Client: A phenylalanine sits in a loop at the site I want to bind, on a transcriptional regulator from Actinomycetes.

The target sequence is: MNTYTARATREENWWTITVDEVPGLFTQAKRLDQIPSMVRDALTLFPEVETNPDQAQINVIPDPTYADKAAMVIKLQHASQAAQEKATAAAHATAKDFYHSGLTYRDIGKLLEVSFQHAQKLASTS

My starting minibinder, 73 residues long, is: MSKEEEADLKRGELLRKMNLVGKKIAANPDEKNEEIKAEVRQILADYEEIVKEYGKEPASLESFMKILKAYLQ

Predicted complex (target, then binder):
Amino acid sequence: MNTYTARATREENWWTITVDEVPGLFTQAKRLDQIPSMVRDALTLFPEVETNPDQAQINVIPDPTYADKAAMVIKLQHASQAAQEKATAAAHATAKDFYHSGLTYRDIGKLLEVSFQHAQKLASTS
Amino acid sequence: MSKEEEADLKRGELLRKMNLVGKKIAANPDEKNEEIKAEVRQILADYEEIVKEYGKEPASLESFMKILKAYLQ
């Protein structure tokens, strides 16, 4: 299975596509999700490089102007999700420890800054 | 067939010719070939006819046309 690197540069309302592994291949698309099909179509003209265009794996790389900004957002979103999962696990563990130490659900809720109903759920579920 | 569909077919035909010429130029990037130059001139003429009939094409085609024009220098 062959993998191709499709570099997409934004020019007005279109993406201009070149492929690192196939010098001279040029195509274009209006949307990033159209790029794999456009590259596969163009590969039919390069049978010396690709004998099975429909099975070619197309790795799309948008130019750094867009890719770097998007990557930072994705990184922050992943960090936020990881922090939320860690906070949820800590809340469960802490609520259980406090309950086993003899605290009421109302006091657990006040300490954890949640409702007493939420504190009960945290202390009683896995 | 709609005007938009006709333009898309003509654009697809032009892209095909551009890729075939691009392959030849990439194989010998420093060598200027009169047969390839003739193919480049035909692509530029086809492009001008598409622009005349359907209007100006996207900037991505214009950028490639500039590259092809440079080959003729």

Consultant: That is the target's Phe26, which the binder approaches with helices 1 and 3. All the structures and binding changes here are computed, not measured. Each variant builds on the best design so far, the reference, and is compared with it.

Client: In the binder's loop, Ala59 touches the target's Glu11 and Glu12, while Ser60 touches its Thr16 and hydrogen-bonds to its Gln28. How does A59R with S60A look for binding?

Consultant: Unremarkable, with predicted binding about unchanged, so the reference stays. Arg59 forms a salt bridge with target Glu12, while Ala60 rests against target Trp14 and Gln28 without the hydrogen bond. The gain and loss may cancel.

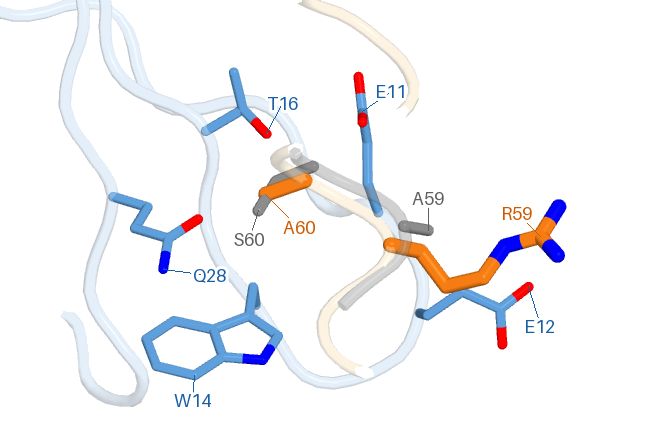
A59R and S60A, with old side chains in gray, new ones in orange, and target Glu11, Glu12, Trp14, Thr16 and Gln28 in blue. Throughout, dashed lines are the polar contacts of just the one model drawn; the text follows the consensus of the predictions, so the two can differ.

Client: Binder Lys23, in helix 1, hydrogen-bonds to the target's Leu45 backbone, touches its Phe46 and pairs with its Glu48. Ser63, in helix 3, hydrogen-bonds to target Glu11. Does K23L with S63A weaken binding?

Consultant: Yes, the prediction is much weaker binding. No reliable placement emerges, so the new contacts are unknown. Both mutations remove polar partners for target glutamates, and either could be responsible.

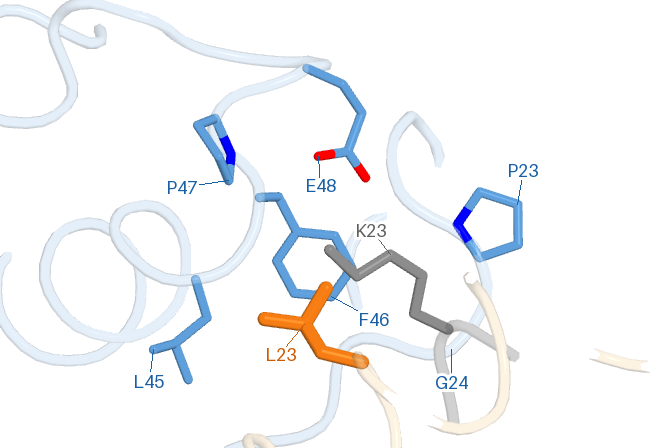
K23L beside target Leu45, Phe46 and Glu48.

Client: Binder Asn19, in helix 1, hydrogen-bonds to the target's Phe26 backbone and touches its Phe26, Leu45 and Phe46. Would I regret ordering N19L with S60W, which replaces the serine bonded to target Gln28?

Consultant: Probably; predicted binding gets worse, and the binder's position becomes uncertain. Leucine's side chain cannot hydrogen-bond, and tryptophan may crowd the loop.

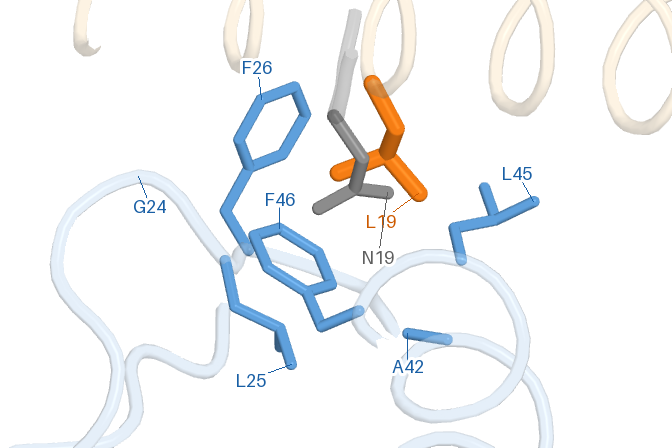
N19L among target Phe26, Leu45 and Phe46.

Client: Leu15, in the binder's first helix, leans on target Phe26. Is L15E likely to strengthen binding?

Consultant: No, it is predicted to be neutral and isn't kept. Glu15 touches and hydrogen-bonds to target Thr27 instead, perhaps making up for the lost hydrophobic contact.

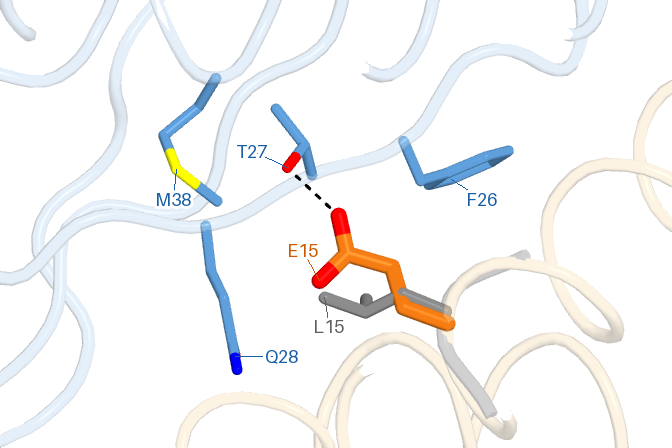
L15E near target Phe26, Thr27 and Gln28.

Client: Binder Met18 also touches target Phe26, and Lys23 holds that salt bridge to target Glu48. Does M18F with K23V reduce affinity?

Consultant: Yes, computed affinity falls sharply, with no trustworthy bound arrangement. Valine lacks lysine's reach and charge, though the rigid ring at position 18 might also fit poorly.

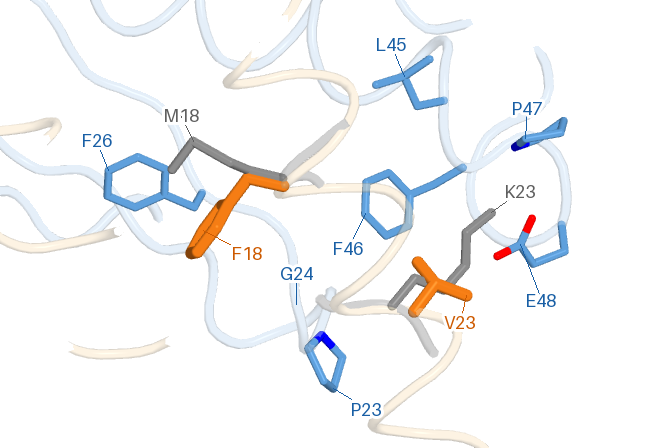
M18F and K23V, laid onto the earlier design's pose, with target Phe26, Leu45, Phe46 and Glu48.

Client: From helix 3, binder Phe64 meets target Phe26. How does F64I look for binding?

Consultant: Much the same in the prediction, so the reference holds. Ile64 touches target Thr16 and Phe26, and binder Ile67 gains contact with Phe26 as Met18 loses it. The packing apparently adjusts to a nonaromatic side chain.

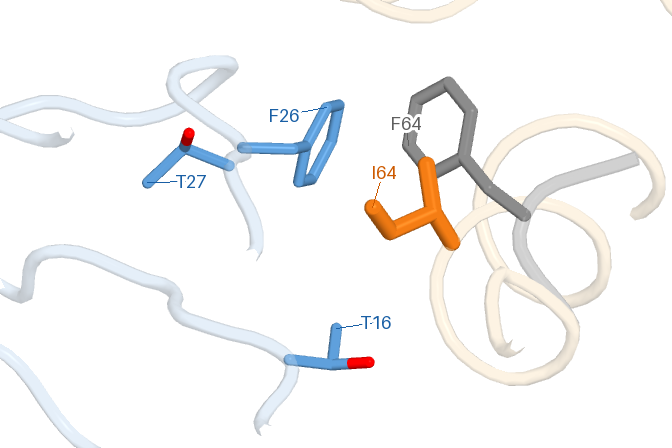
F64I facing target Thr16, Phe26 and Thr27.

Client: Binder Asn19 bonds to the target's Phe26 backbone, and Ala59 lies against target Glu11 and Glu12. Does N19K with A59H weaken binding?

Consultant: Yes, it is expected to weaken it greatly. The placement is too doubtful to show contacts. Lysine may be too long and charged for that largely hydrophobic spot, but His59 could contribute.

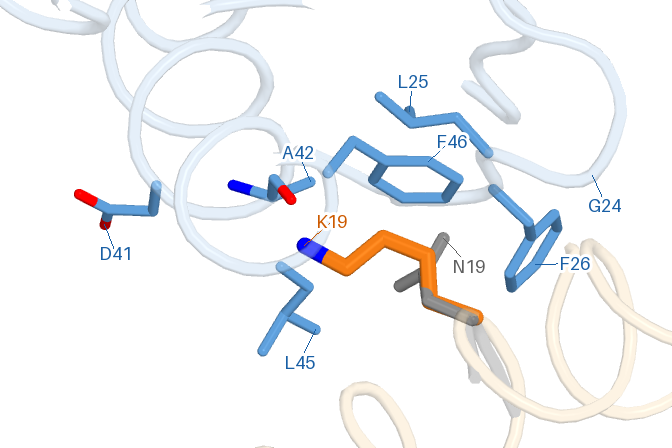
N19K, laid onto the earlier design's pose, with target Phe26, Leu45 and Phe46.

Client: The binder's loop residue Leu61 touches target Gln28, and Phe64 touches target Phe26. Is L61V with F64A something I'd regret ordering?

Consultant: Probably; modelled binding gets far worse, and no convincing complex forms. Since isoleucine is tolerated at position 64, alanine may simply be too small, although shortening Leu61 could matter too.

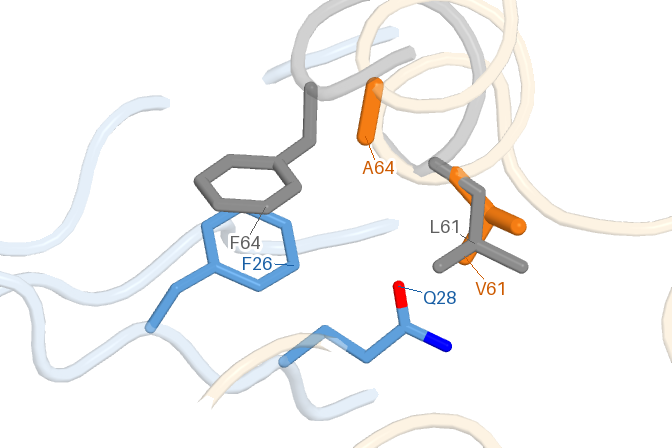
L61V and F64A with target Phe26 and Gln28.

Client: Is K23Y with F64V likely to strengthen binding? It replaces the binder's lysine paired with target Glu48 and its ring against target Phe26.

Consultant: No, it is predicted to weaken it, leaving the geometry unresolved. Tyrosine cannot form the salt bridge, and valine may cover Phe26 less well.

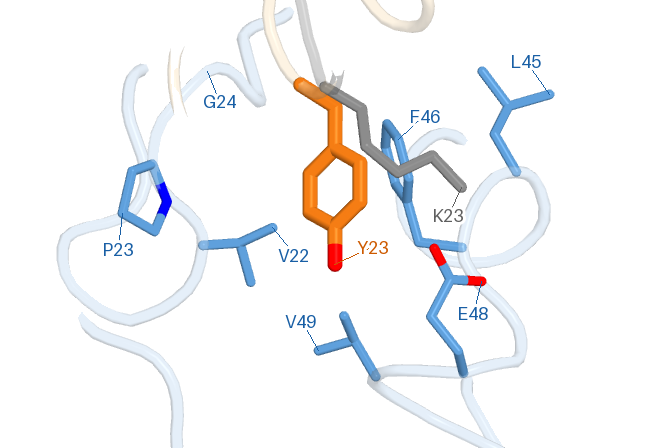
K23Y near target Leu45, Phe46 and Glu48.

Client: Binder Leu20 rests on target Leu45, and Ser60 contacts target Thr16 and Gln28. Does L20M with S60L reduce affinity?

Consultant: Yes, predicted affinity decreases. There is no dependable structure to explain why. As with tryptophan, a bulky residue at position 60 is a suspect, but neither is tested alone.

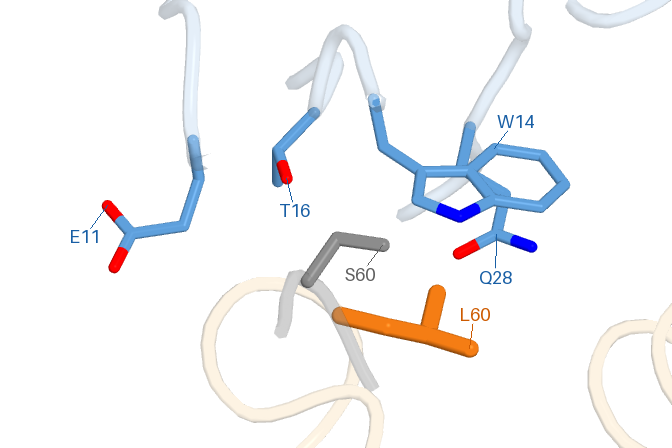
S60L among target Glu11, Trp14, Thr16 and Gln28.

Client: Binder Leu61 touches target Gln28, and Ser63 hydrogen-bonds to target Glu11. How does L61W with S63K look?

Consultant: Unremarkable, with computed binding about level, so neither is kept. Trp61 touches and hydrogen-bonds to Gln28, while Lys63 finds no lasting partner. Binder Ser60 picks up a bond to Glu11, which may compensate.

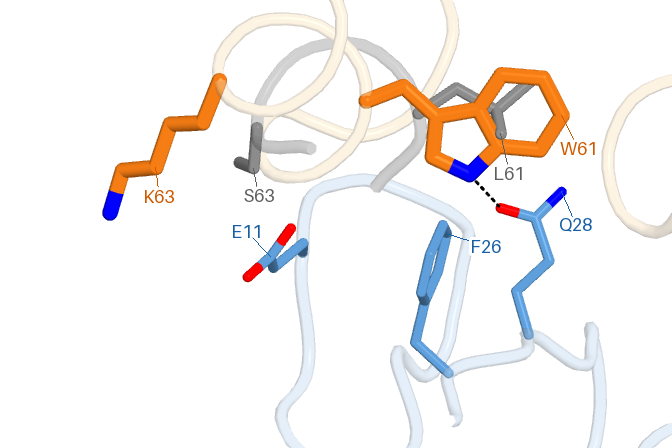
L61W and S63K with target Glu11, Phe26 and Gln28.

Client: Arg16, in the binder's first helix, lies against target Leu45. Does R16F weaken binding?

Consultant: No, predicted binding looks unaffected, and the starting design remains the reference. Phe16 also touches Leu45, suggesting this contact needs nonpolar surface more than charge.

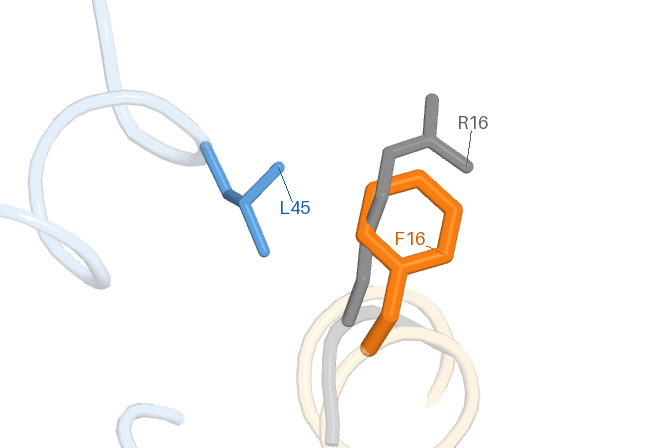
R16F beside target Leu45.

Client: Back to binder Phe64, against target Phe26. Would I regret ordering F64H?

Consultant: No, it improves predicted binding and becomes the reference. His64 touches the target's Thr16, Phe26 and Thr27 and hydrogen-bonds to its Ile17 backbone. Histidine probably suits this spot because it keeps a flat ring while offering a polar nitrogen to the target's strand. The binder's loop contacts shift too, with Glu57 now bonding to target Asn13.

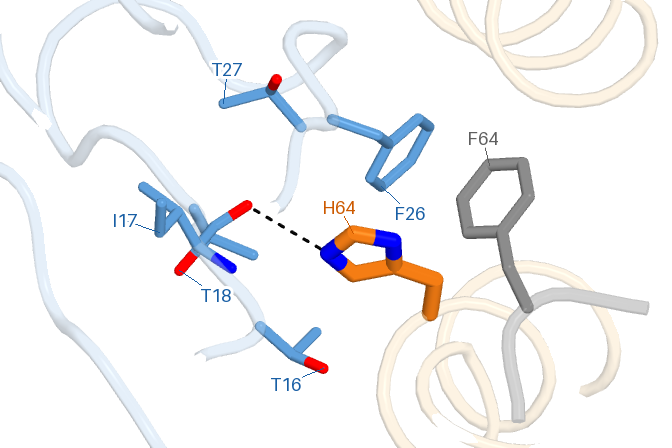
F64H with target Thr16, Ile17, Phe26 and Thr27.

Client: Binder Asn19 still bonds to the target's Phe26 backbone, and binder Glu62 uses its own backbone to bond to target Glu11. Is N19F with E62K likely to strengthen binding?

Consultant: No, it is expected to weaken it severely, with no credible docking. Phenylalanine adds bulk and removes the side-chain hydrogen bond, a plausible cause, though the charge reversal may share the blame.

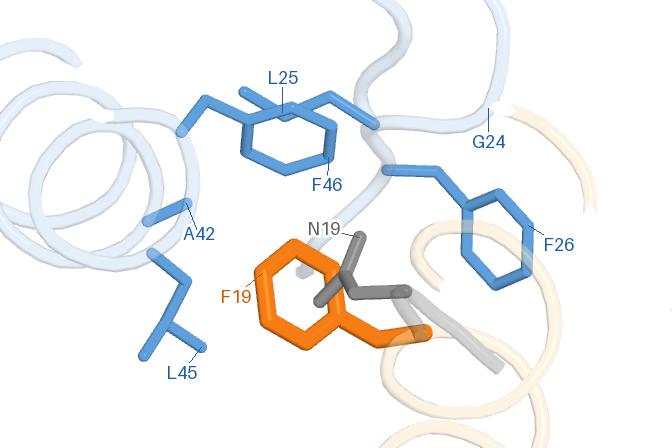
N19F among target Phe26, Leu45 and Phe46.

Client: Take binder Glu57, the loop residue hydrogen-bonded to target Asn13. Does E57D reduce affinity?

Consultant: Yes, modelled affinity decreases. Asp57 loses that bond and sits near the target's negatively charged Glu12, and binder Ser60 loses a backbone bond to target Thr16. Shortening the side chain by one carbon seems to exchange attraction for repulsion.

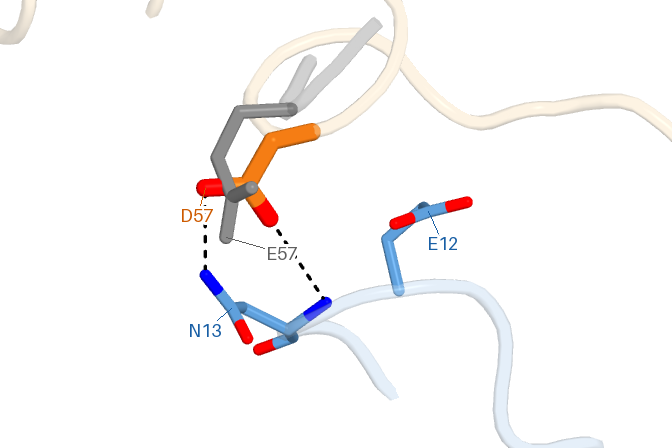
E57D near target Glu12 and Asn13.

Client: Binder Leu15 touches target Phe26, whose backbone bonds to binder Asn19. How does L15Y with N19K look?

Consultant: Very poor; predicted binding deteriorates greatly, and the binder cannot be placed with confidence. Both variants carrying Lys19 fare badly, which points toward the lysine without clearing Tyr15.

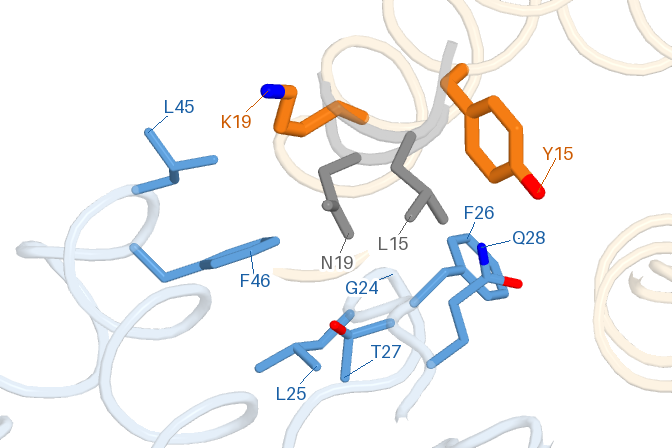
L15Y and N19K with target Phe26, Thr27, Gln28, Leu45 and Phe46.

Client: Binder Ile67, in helix 3, touches target Phe26, while Asn19 has its backbone partner there and also touches target Leu45 and Phe46. Does N19S with I67R weaken binding?

Consultant: No, it is predicted to strengthen it, and both join F64H in the reference. Ser19 keeps the Phe26 backbone bond and the Phe46 contact. Arg67 lies against target Thr18 and Phe26 and hydrogen-bonds to the target's Pro23 backbone, while binder His64 gains a bond to the target's Thr27 backbone. Serine may preserve what matters in less space as arginine adds polar reach, but their contributions can't be separated.

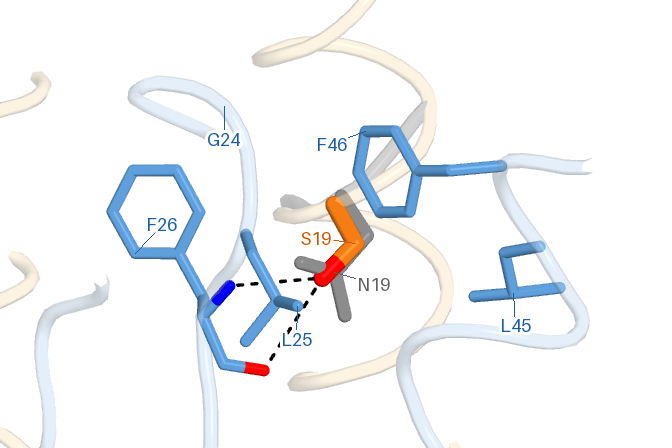
N19S beside target Phe26, Leu45 and Phe46.

Client: Binder Ser60 now bonds to target Glu11, touches target Glu12 and makes a backbone bond to target Gln28, which binder Leu61 also touches. Is S60P with L61A something I'd regret ordering?

Consultant: No, predicted binding improves greatly, making this the reference. Pro60 only grazes Gln28, but Ala61 bonds to it through its backbone and touches target Thr16. Binder Glu57 trades target Asn13 for a salt bridge with target Lys30. Proline may stiffen the loop while the smaller alanine lets it settle closer, though neither earns the credit alone.

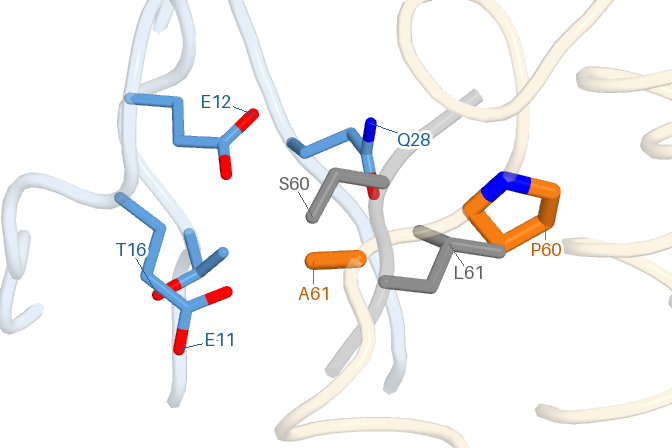
S60P and L61A with target Glu11, Glu12, Thr16 and Gln28.

Client: Which design comes out best overall?

Consultant: The one carrying N19S, S60P, L61A, F64H and I67R. It is predicted to bind far better than the start, with a confidently modelled interface.

Its sequence is: MSKEEEADLKRGELLRKMSLVGKKIAANPDEKNEEIKAEVRQILADYEEIVKEYGKEPAPAESHMKRLKAYLQ

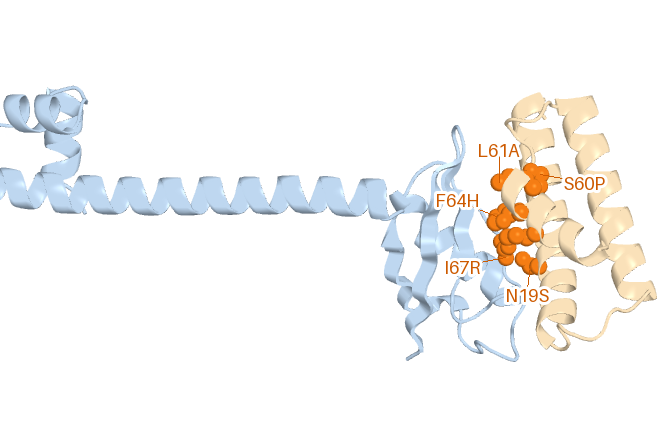
The whole final complex, with the target in pale blue, the binder in pale orange, and side chains that differ from the start as orange spheres.

Client: So what does this target want from a binder?

Consultant: The predictions favor surrounding target Phe26, here with binder Leu15, Met18, His64, Arg67 and Leu68, while hydrogen-bonding to the nearby target backbone. That suggests a small polar side chain at binder position 19, a polar ring at 64, and perhaps a long arginine at 67. Alongside, binder Arg16 and Leu20 cover target Leu45, and Lys23 supplies the length and positive charge to reach target Glu48.

In the binder's loop, they favor glutamate over aspartate at 57, and proline with alanine at 60 and 61, with the loop's backbone bonding to target Trp14 and Gln28. They discourage replacing Lys23, putting leucine, lysine or phenylalanine at 19, adding a bulky hydrophobic residue at 60, or shrinking 64 to alanine or valine. Those warnings all come from paired mutations, so each remains an inference.